The target, a bacterial C_GCAxxG_C_C family protein: MSTTEIQSERDEKIKDCLIKSRNCAQTSFAILQEQFGLDGDRVLKALTAFPGIALRCETCGAVTGGMMALGLVFGREELDDEQGFQTALVAARTFCQRFEQELGSTMCGDIQESKFGRKFDLVDPEQLAAWEAANPVDKCSAVVSTGVRIAAEIIAESRQG

The starting binder, a nanobody: QVQLQESGGGLVQAGGSLRLSCAASGSIFGFLYMGWYRQAPGKEREFVAAINFLGKTGYADSVKGRFTISRDNAKNTVYLQMNSLKPEDTAVYYCAVRRGPFGPADYWGQGTQVTVSS

Predicted structure:
Amino acid sequence: MSTTEIQSERDEKIKDCLIKSRNCAQTSFAILQEQFGLDGDRVLKALTAFPGIALRCETCGAVTGGMMALGLVFGREELDDEQGFQTALVAARTFCQRFEQELGSTMCGDIQESKFGRKFDLVDPEQLAAWEAANPVDKCSAVVSTGVRIAAEIIAESRQG
Amino acid sequence: QVQLQESGGGLVQAGGSLRLSCAASGSIFGFLYMGWYRQAPGKEREFVAAINFLGKTGYADSVKGRFTISRDNAKNTVYLQMNSLKPEDTAVYYCAVRRGPFGPADYWGQGTQVTVSS
């Protein structure tokens, strides 16, 4: 199966999962969890309120979900493991740099401004209605796909030695 | 799971009033909002009004000033007071709840018919 075919199948899974879960952070993590066999059901649960940090237009859920997957791969289990901290930090910084290069920011509000021309307070009923009219699934699934691909690339690069 | 049951629809003369109710089976605490949509024959479903978990309300421009949404958390019920009704308000009114910002509403009621005669 070609790289393009693998990305296409994953992108469809991402869109389906985003529609079902209504959650970009959990979708990002769940797709990476499946692809890499990550033992992270408790992490998935903990990510429940992470889209935009409680829908406040802060850190994008694709970033928080992706970074949790990177944490399961590169993270330390002992708090005094300084080398483990630096390894995870390098992976996380690399993720954020690549994400910013492609999308301009890791902040949900900035990404919304770029993709929609405005920010939305999604707990405000009128702004949510405007959001529904703006085709948010296609735009947000593209953001999630970008984050998932970047995280997957970082994991794959680390395993190539 | 949440089930939604609308009531209060019917036939009314133009200028009249109706009050719709939507009772939810189960707690509505975890929903971002509950609201009302309507669909006239041959038209697409459109947003009417919603109230969020903090009590903030929102309305379509076509109903502002005439319709009022409210809720009673103890009864898990949302109300739509419709005043100064016009024939163009004729539609099936659907209650809906939403947990998150993506995709269609999570749960829909069966709908209640509102008919406004001139």

The site combines target helix residues, including Leu18, Pro125, Glu126, Leu128, Trp131, Glu132 and Cys140, with loop residues such as Arg22, Leu122 and Val123. The nanobody's CDR3 lies against target Arg22 and Trp131, while CDR1, CDR2 and part of the framework meet the target stretch from Val123 to Glu132. Residues are numbered sequentially along each chain, not by an antibody scheme. All structures and binding effects here are computed, and none has been measured. Each mutant is built from and compared with the reference, the best design so far.

In the G100S+P101D mutant, the predicted interaction with the target is weakened. In the reference CDR3, Gly100 only grazes target Arg22, but Pro101 rests against target Leu122 and Trp131 and makes a backbone hydrogen bond to the latter. Aspartate plausibly suits this nonpolar patch poorly, though the mutant cannot be placed reliably enough to show its contacts. The starting design remains the reference.

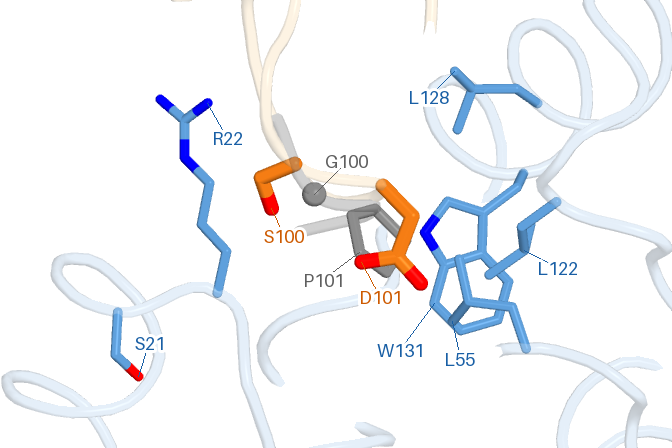
G100S and P101D near target Arg22, Leu122 and Trp131, with old side chains in gray, new ones in orange and target residues in blue. Here and below, any dashes link polar atoms that lie close in one sampled model; some don't hold up in repeat predictions, and the text doesn't count them.

The interaction between the target and the N52S+F53D+G100T mutant is predicted to suffer. In CDR2, Asn52 hydrogen-bonds to the backbone of target Val123, and Phe53 leans on that valine. A shorter serine and a charged aspartate may give up both contacts, but the new pose is uncertain, and the CDR3 threonine could also matter.

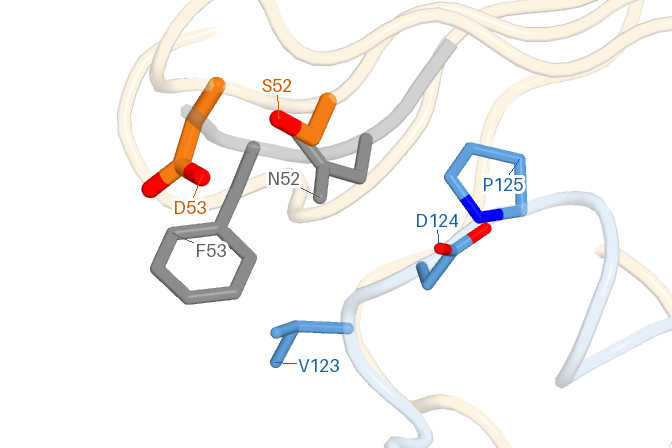
N52S and F53D beside target Val123, Asp124 and Pro125.

In the R98G+F102L mutant, the modelled bond with the target is weaker than in the reference. Binder Arg98 forms a salt bridge with target Glu132, although it also sits near the like charge of target Arg22. Binder Phe102 nestles among target Leu18, Arg22, Trp131 and Cys140. Leucine may fill that pocket less well, but no dependable pose confirms this.

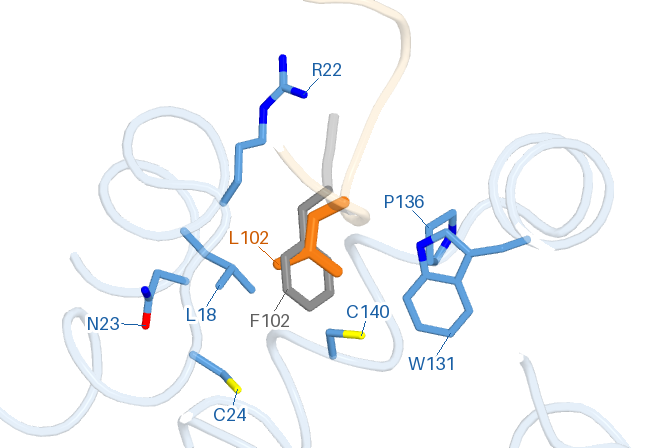
F102L among target Leu18, Arg22, Trp131 and Cys140.

F102L+D106G makes predicted binding weaker. The aromatic ring goes again, now with the CDR3 aspartate that forms a salt bridge to target Arg22. Either loss could be responsible, and the new contacts are unresolved.

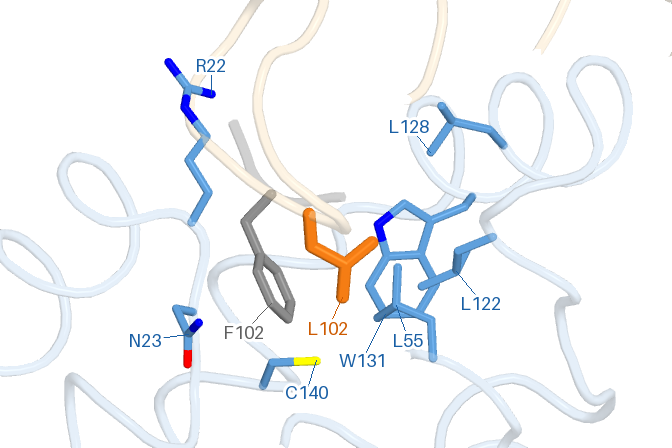
F102L, overlaid on the reference pose, near target Arg22, Trp131 and Cys140.

In the G100N+G103H mutant, the computed interaction is weakened. Both CDR3 glycines lie by target Arg22, and Gly103 hydrogen-bonds to it through the backbone. These particular side chains might reshape the loop, but without a reliable pose the cause stays open.

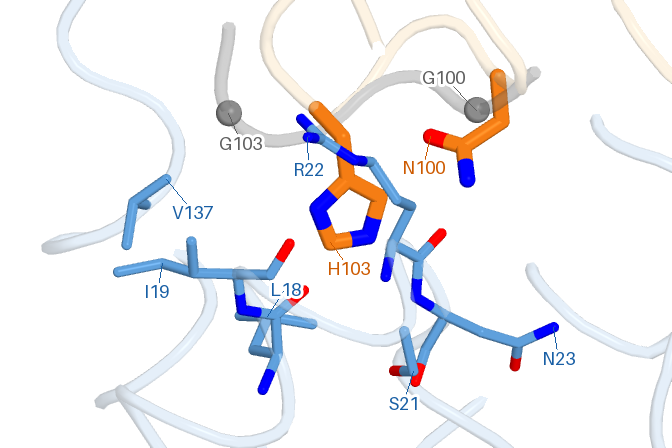
G100N and G103H, overlaid on the reference pose, near target Leu18, Arg22 and Val137.

The modelled interaction between the target and the T57I+Y59D+P104I mutant suffers. In CDR2, Thr57 only brushes target Pro125, while the Tyr59 backbone bonds to target Glu126. In CDR3, the Pro104 backbone bonds to target Arg22. An aspartate near Glu126 could be repelled, although the mutant's placement is uncertain.

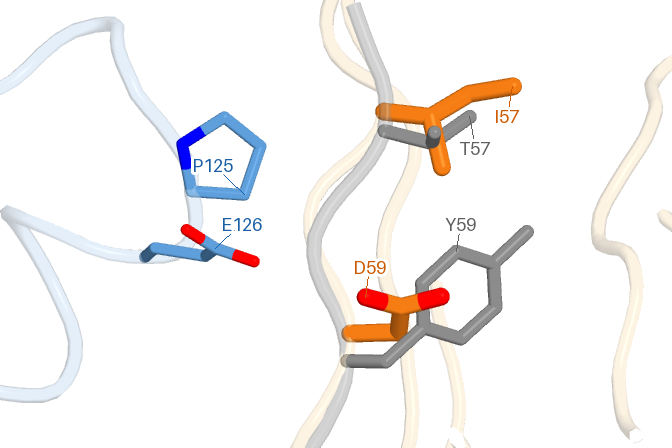
T57I and Y59D beside target Pro125 and Glu126.

In the R98A+G103S mutant, the bond with the target is expected to be weaker than in the reference. Alanine cannot keep the salt bridge to target Glu132, and serine alters a stretch of CDR3 whose backbone holds target Arg22. No trustworthy structure emerges to separate these effects.

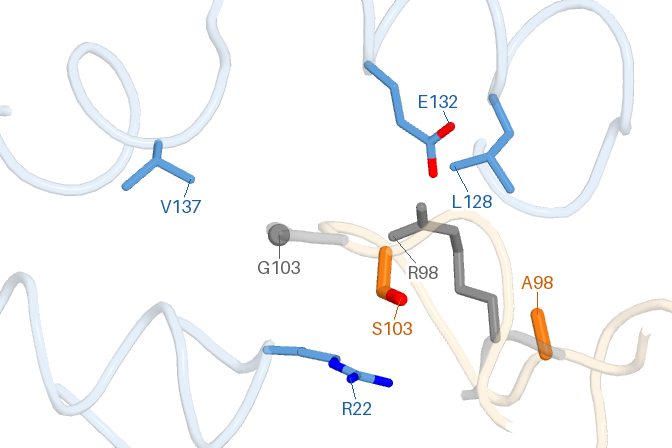
R98A and G103S near target Arg22, Leu128 and Glu132.

L32V+G58A+P104R makes computed binding weaker. Leu32 in CDR1 touches target Val123, Gly58 in CDR2 skims target Pro125 and Glu126, and binder Pro104 adjoins target Arg22. Valine has less reach, and the new arginine may meet a like charge, but both are guesses because the pose is unsettled.

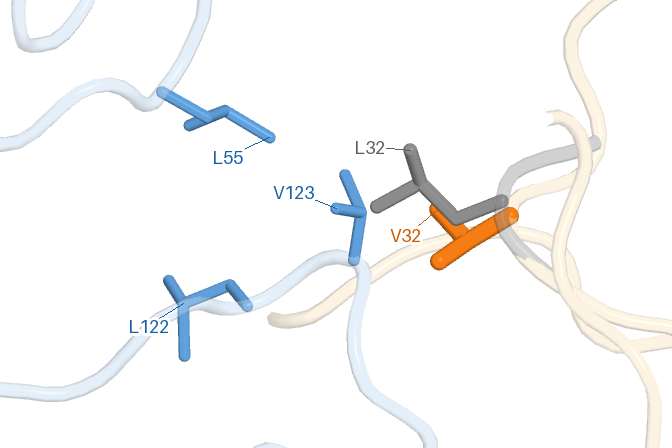
L32V near target Leu55, Leu122 and Val123.

In the Y59M+P101S+F102I mutant, the predicted interaction is weakened. Methionine could in principle keep the backbone bond to target Glu126. The other substitutions remove the CDR3 rings that lie against target Trp131, which seems the likelier cost, though the new arrangement is unclear.

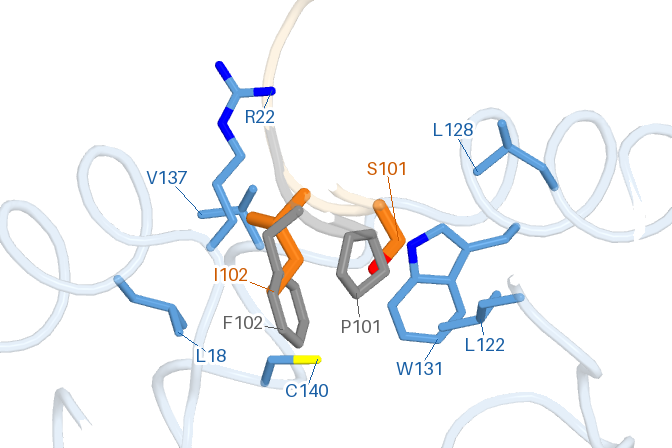
P101S and F102I near target Leu18, Leu122, Trp131 and Cys140.

The interaction between the target and the R98I+F102L mutant is expected to suffer. Isoleucine keeps some bulk at binder position 98 but cannot pair with target Glu132, and leucine again replaces the pocket's aromatic occupant. No reliable pose results.

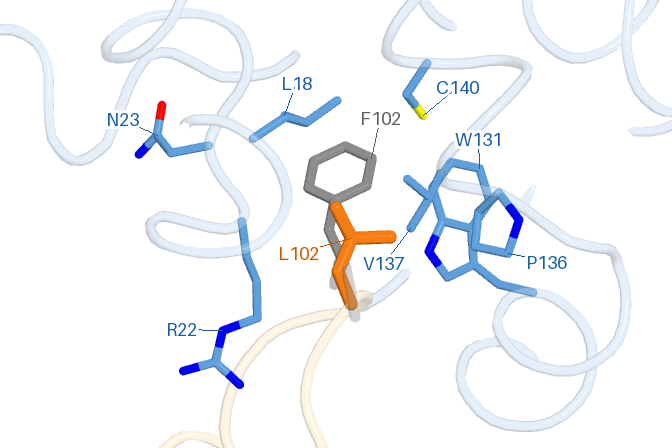
F102L among target Leu18, Trp131, Pro136 and Val137.

In the F102H+P104Q mutant, the computed bond with the target is weaker than in the reference. Histidine keeps a ring, but a smaller, more polar one that may suit target Leu18 and Trp131 less well. Losing the proline could also loosen CDR3. The mutant's own contacts remain unknown.

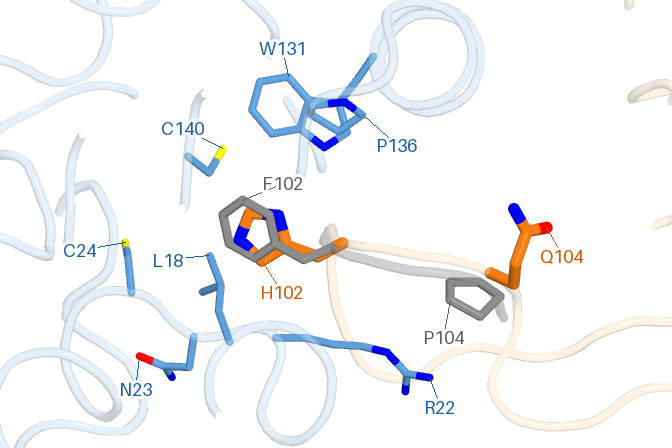
F102H and P104Q near target Leu18, Arg22 and Trp131.

R98A+G103S+P104V makes modelled binding weaker. It repeats an earlier pair and also replaces the proline whose backbone bonds to target Arg22. Valine does not rescue the pair or yield a credible pose, so the starting design is still the reference.

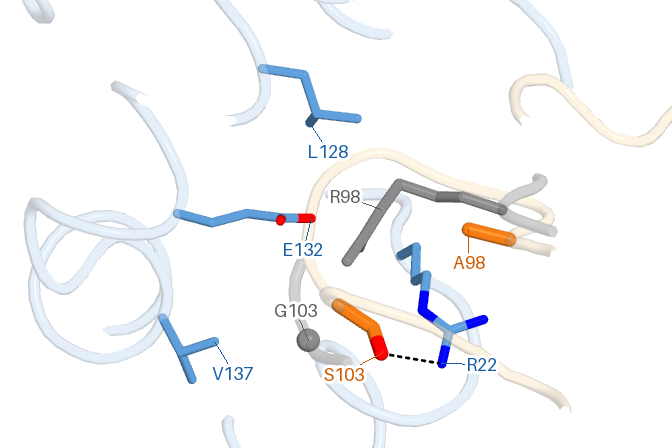
R98A and G103S with target Arg22, Glu132 and Val137.

In the Y33R+R99K mutant, the predicted interaction is strengthened. Tyr33 in CDR1 contacts target Leu128 and hydrogen-bonds to target Glu132. Arginine keeps the leucine contact, forms a salt bridge with the glutamate, and reaches target Pro125, lying against it and bonding to its backbone. Lys99 in CDR3 only grazes target Arg22, so the visible gains center on position 33, although neither substitution is tested alone. Binder Ala50 and Lys56 lose some packing. This mutant becomes the reference.

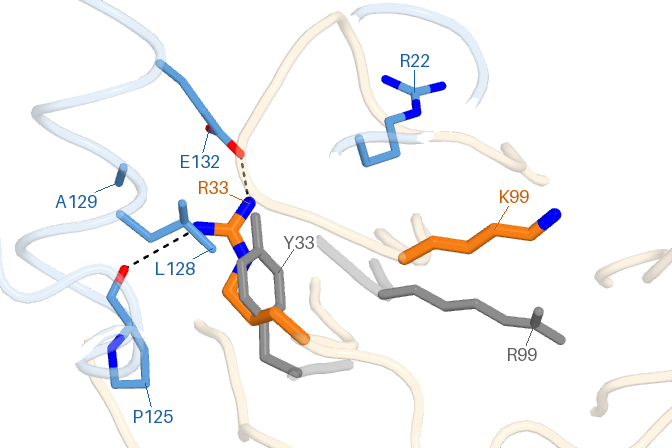
Y33R and R99K with target Arg22, Pro125, Leu128 and Glu132.

The computed interaction between the target and the L32F+F102Y+G103K mutant suffers severely. In the reference, binder Leu32 now rests on target Leu128, Phe102 fills its pocket, and Gly103 lightly touches target Arg22 and Val137. Enlarging all three may crowd the interface, and lysine adds charge to an already positive region. With no reliable pose, none can be singled out, and the reference stands.

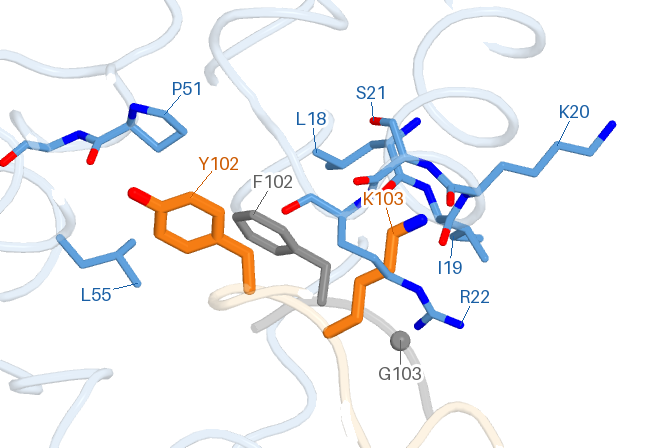
F102Y and G103K, overlaid on the reference pose, near target Leu18, Arg22 and Leu55.

In the L32N+R33G+Y59H mutant, the predicted bond with the target is weaker than in the reference. Binder Asn32 still touches target Leu128, and His59 retains the backbone bond to target Glu126. Gly33, however, loses the arginine's contacts with target Pro125, Leu128 and Glu132. That is the clearest structural change and a plausible cause. The mutant is set aside.

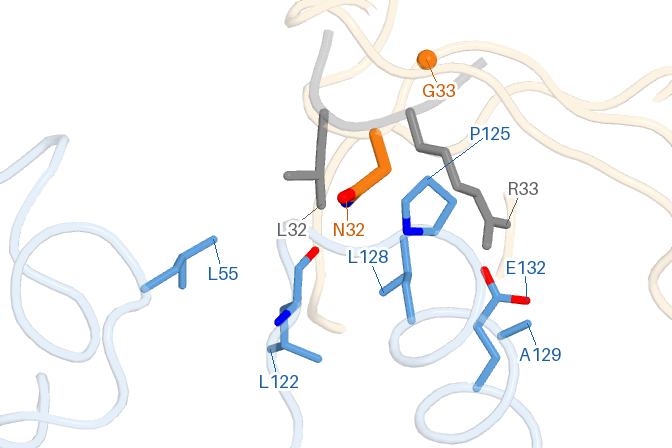
L32N and R33G near target Pro125, Leu128 and Glu132.

L32F+R33M+F102Y makes predicted binding stronger. Binder Phe32 keeps target Leu128 and reaches target Leu55, while Tyr102 retains the pocket contacts and adds target Asn23 and Leu122. Met33 gives up the arginine's salt bridge and hydrogen bond but still lies against target Pro125 and Leu128, and binder Asn52 loses its packing against Pro125. Broader aromatic contact may outweigh these losses. Both aromatic substitutions also appear in the severely weakened mutant, so its result depends on having Lys103, Arg33 or both alongside them. The present mutant becomes the reference.

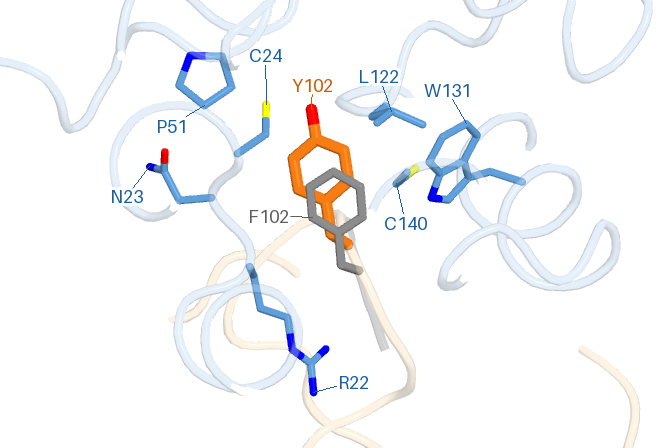
F102Y among target Arg22, Asn23, Leu122 and Trp131.

In the F29S+M33E+R98G mutant, the modelled interaction is strengthened. Position 29 in CDR1 has no steady contact before or after, and Glu33 keeps only target Pro125. Gly98 gives up target Leu128 and the salt bridge to Glu132, but also removes a positive charge near target Arg22. Elsewhere, binder Leu54 gains contact with target Val123, while binder Tyr37 and Lys56 lose their polar links to target Glu132 and Asp124, respectively. These contacts explain the gain poorly. Reduced repulsion may help, but earlier mutants lacking Arg98 fare worse, so any benefit appears to depend on context. All three substitutions are carried forward.

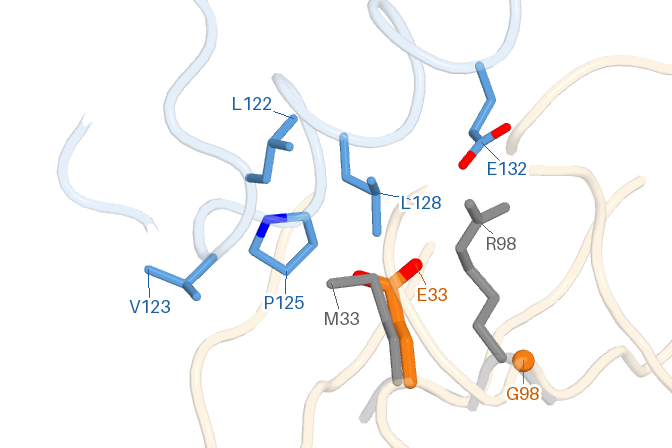
M33E and R98G near target Pro125, Leu128 and Glu132.

The interaction between the target and the Y102F+G103K mutant is predicted to benefit. The restored binder Phe102 trades target Asn23 and Cys24 for the nonpolar Pro136 and Val137, and its backbone hydrogen bond moves from target Arg22 to Glu132. Lys103 keeps a backbone bond to Glu132 and loses the one to Arg22, instead lying along that arginine despite their like charges. Binder Pro101 exchanges its hydrogen bond to target Trp131 for packing. Lysine may be easier to accommodate now that binder Arg33 and Arg98 are gone, or with phenylalanine as its neighbor. This mutant becomes the reference.

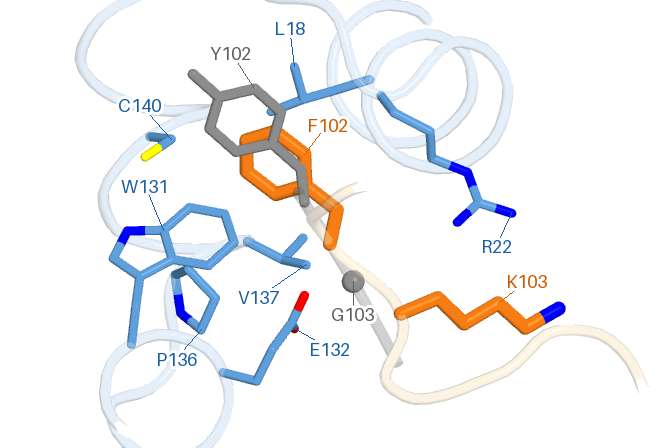
Y102F and G103K among target Arg22, Trp131, Glu132, Pro136 and Val137.

That reference is the best design overall, and its predicted binding is far better than that of the start. It carries F29S+L32F+Y33E+R98G+R99K+G103K.

The final sequence: QVQLQESGGGLVQAGGSLRLSCAASGSISGFFEMGWYRQAPGKEREFVAAINFLGKTGYADSVKGRFTISRDNAKNTVYLQMNSLKPEDTAVYYCAVGKGPFKPADYWGQGTQVTVSS

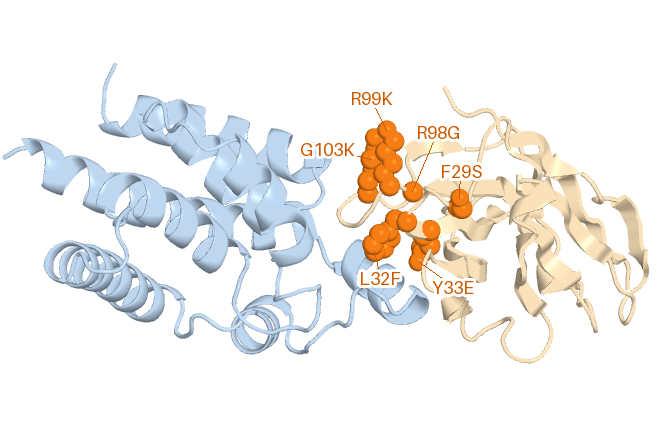
The whole final complex, with the target in pale blue, the binder in pale orange and side chains that differ from the start as orange spheres.

Against this target, the predictions favor a CDR3 that places a large aromatic ring at position 102, among target Leu18, Arg22, Trp131 and Cys140, with Pro101 covering target Leu122 and Trp131. Polar contacts frame this core: binder Asp106 and the Gly100 backbone hold target Arg22, and the backbones of binder residues 102 and 103 meet target Glu132. Outside CDR3, the favored design sets nonpolar side chains on nonpolar patches, with Phe32 on target Leu55 and Leu128, Phe47 on target Ala129, and Leu54 on target Val123. Binder Asn52 bonds to the backbone of that valine, while Lys64 and the Tyr59 backbone engage target Glu126.

The predictions disfavor mutants with leucine, isoleucine or histidine at binder position 102, aspartate or serine at 101, or glycine at 33 or 106, although each appears only alongside other substitutions. They do not require a salt bridge to target Glu132. Charges at binder positions 33, 98 and 103 are best judged together, since R98G and G103K each accompany a predicted loss in one background and a gain in another.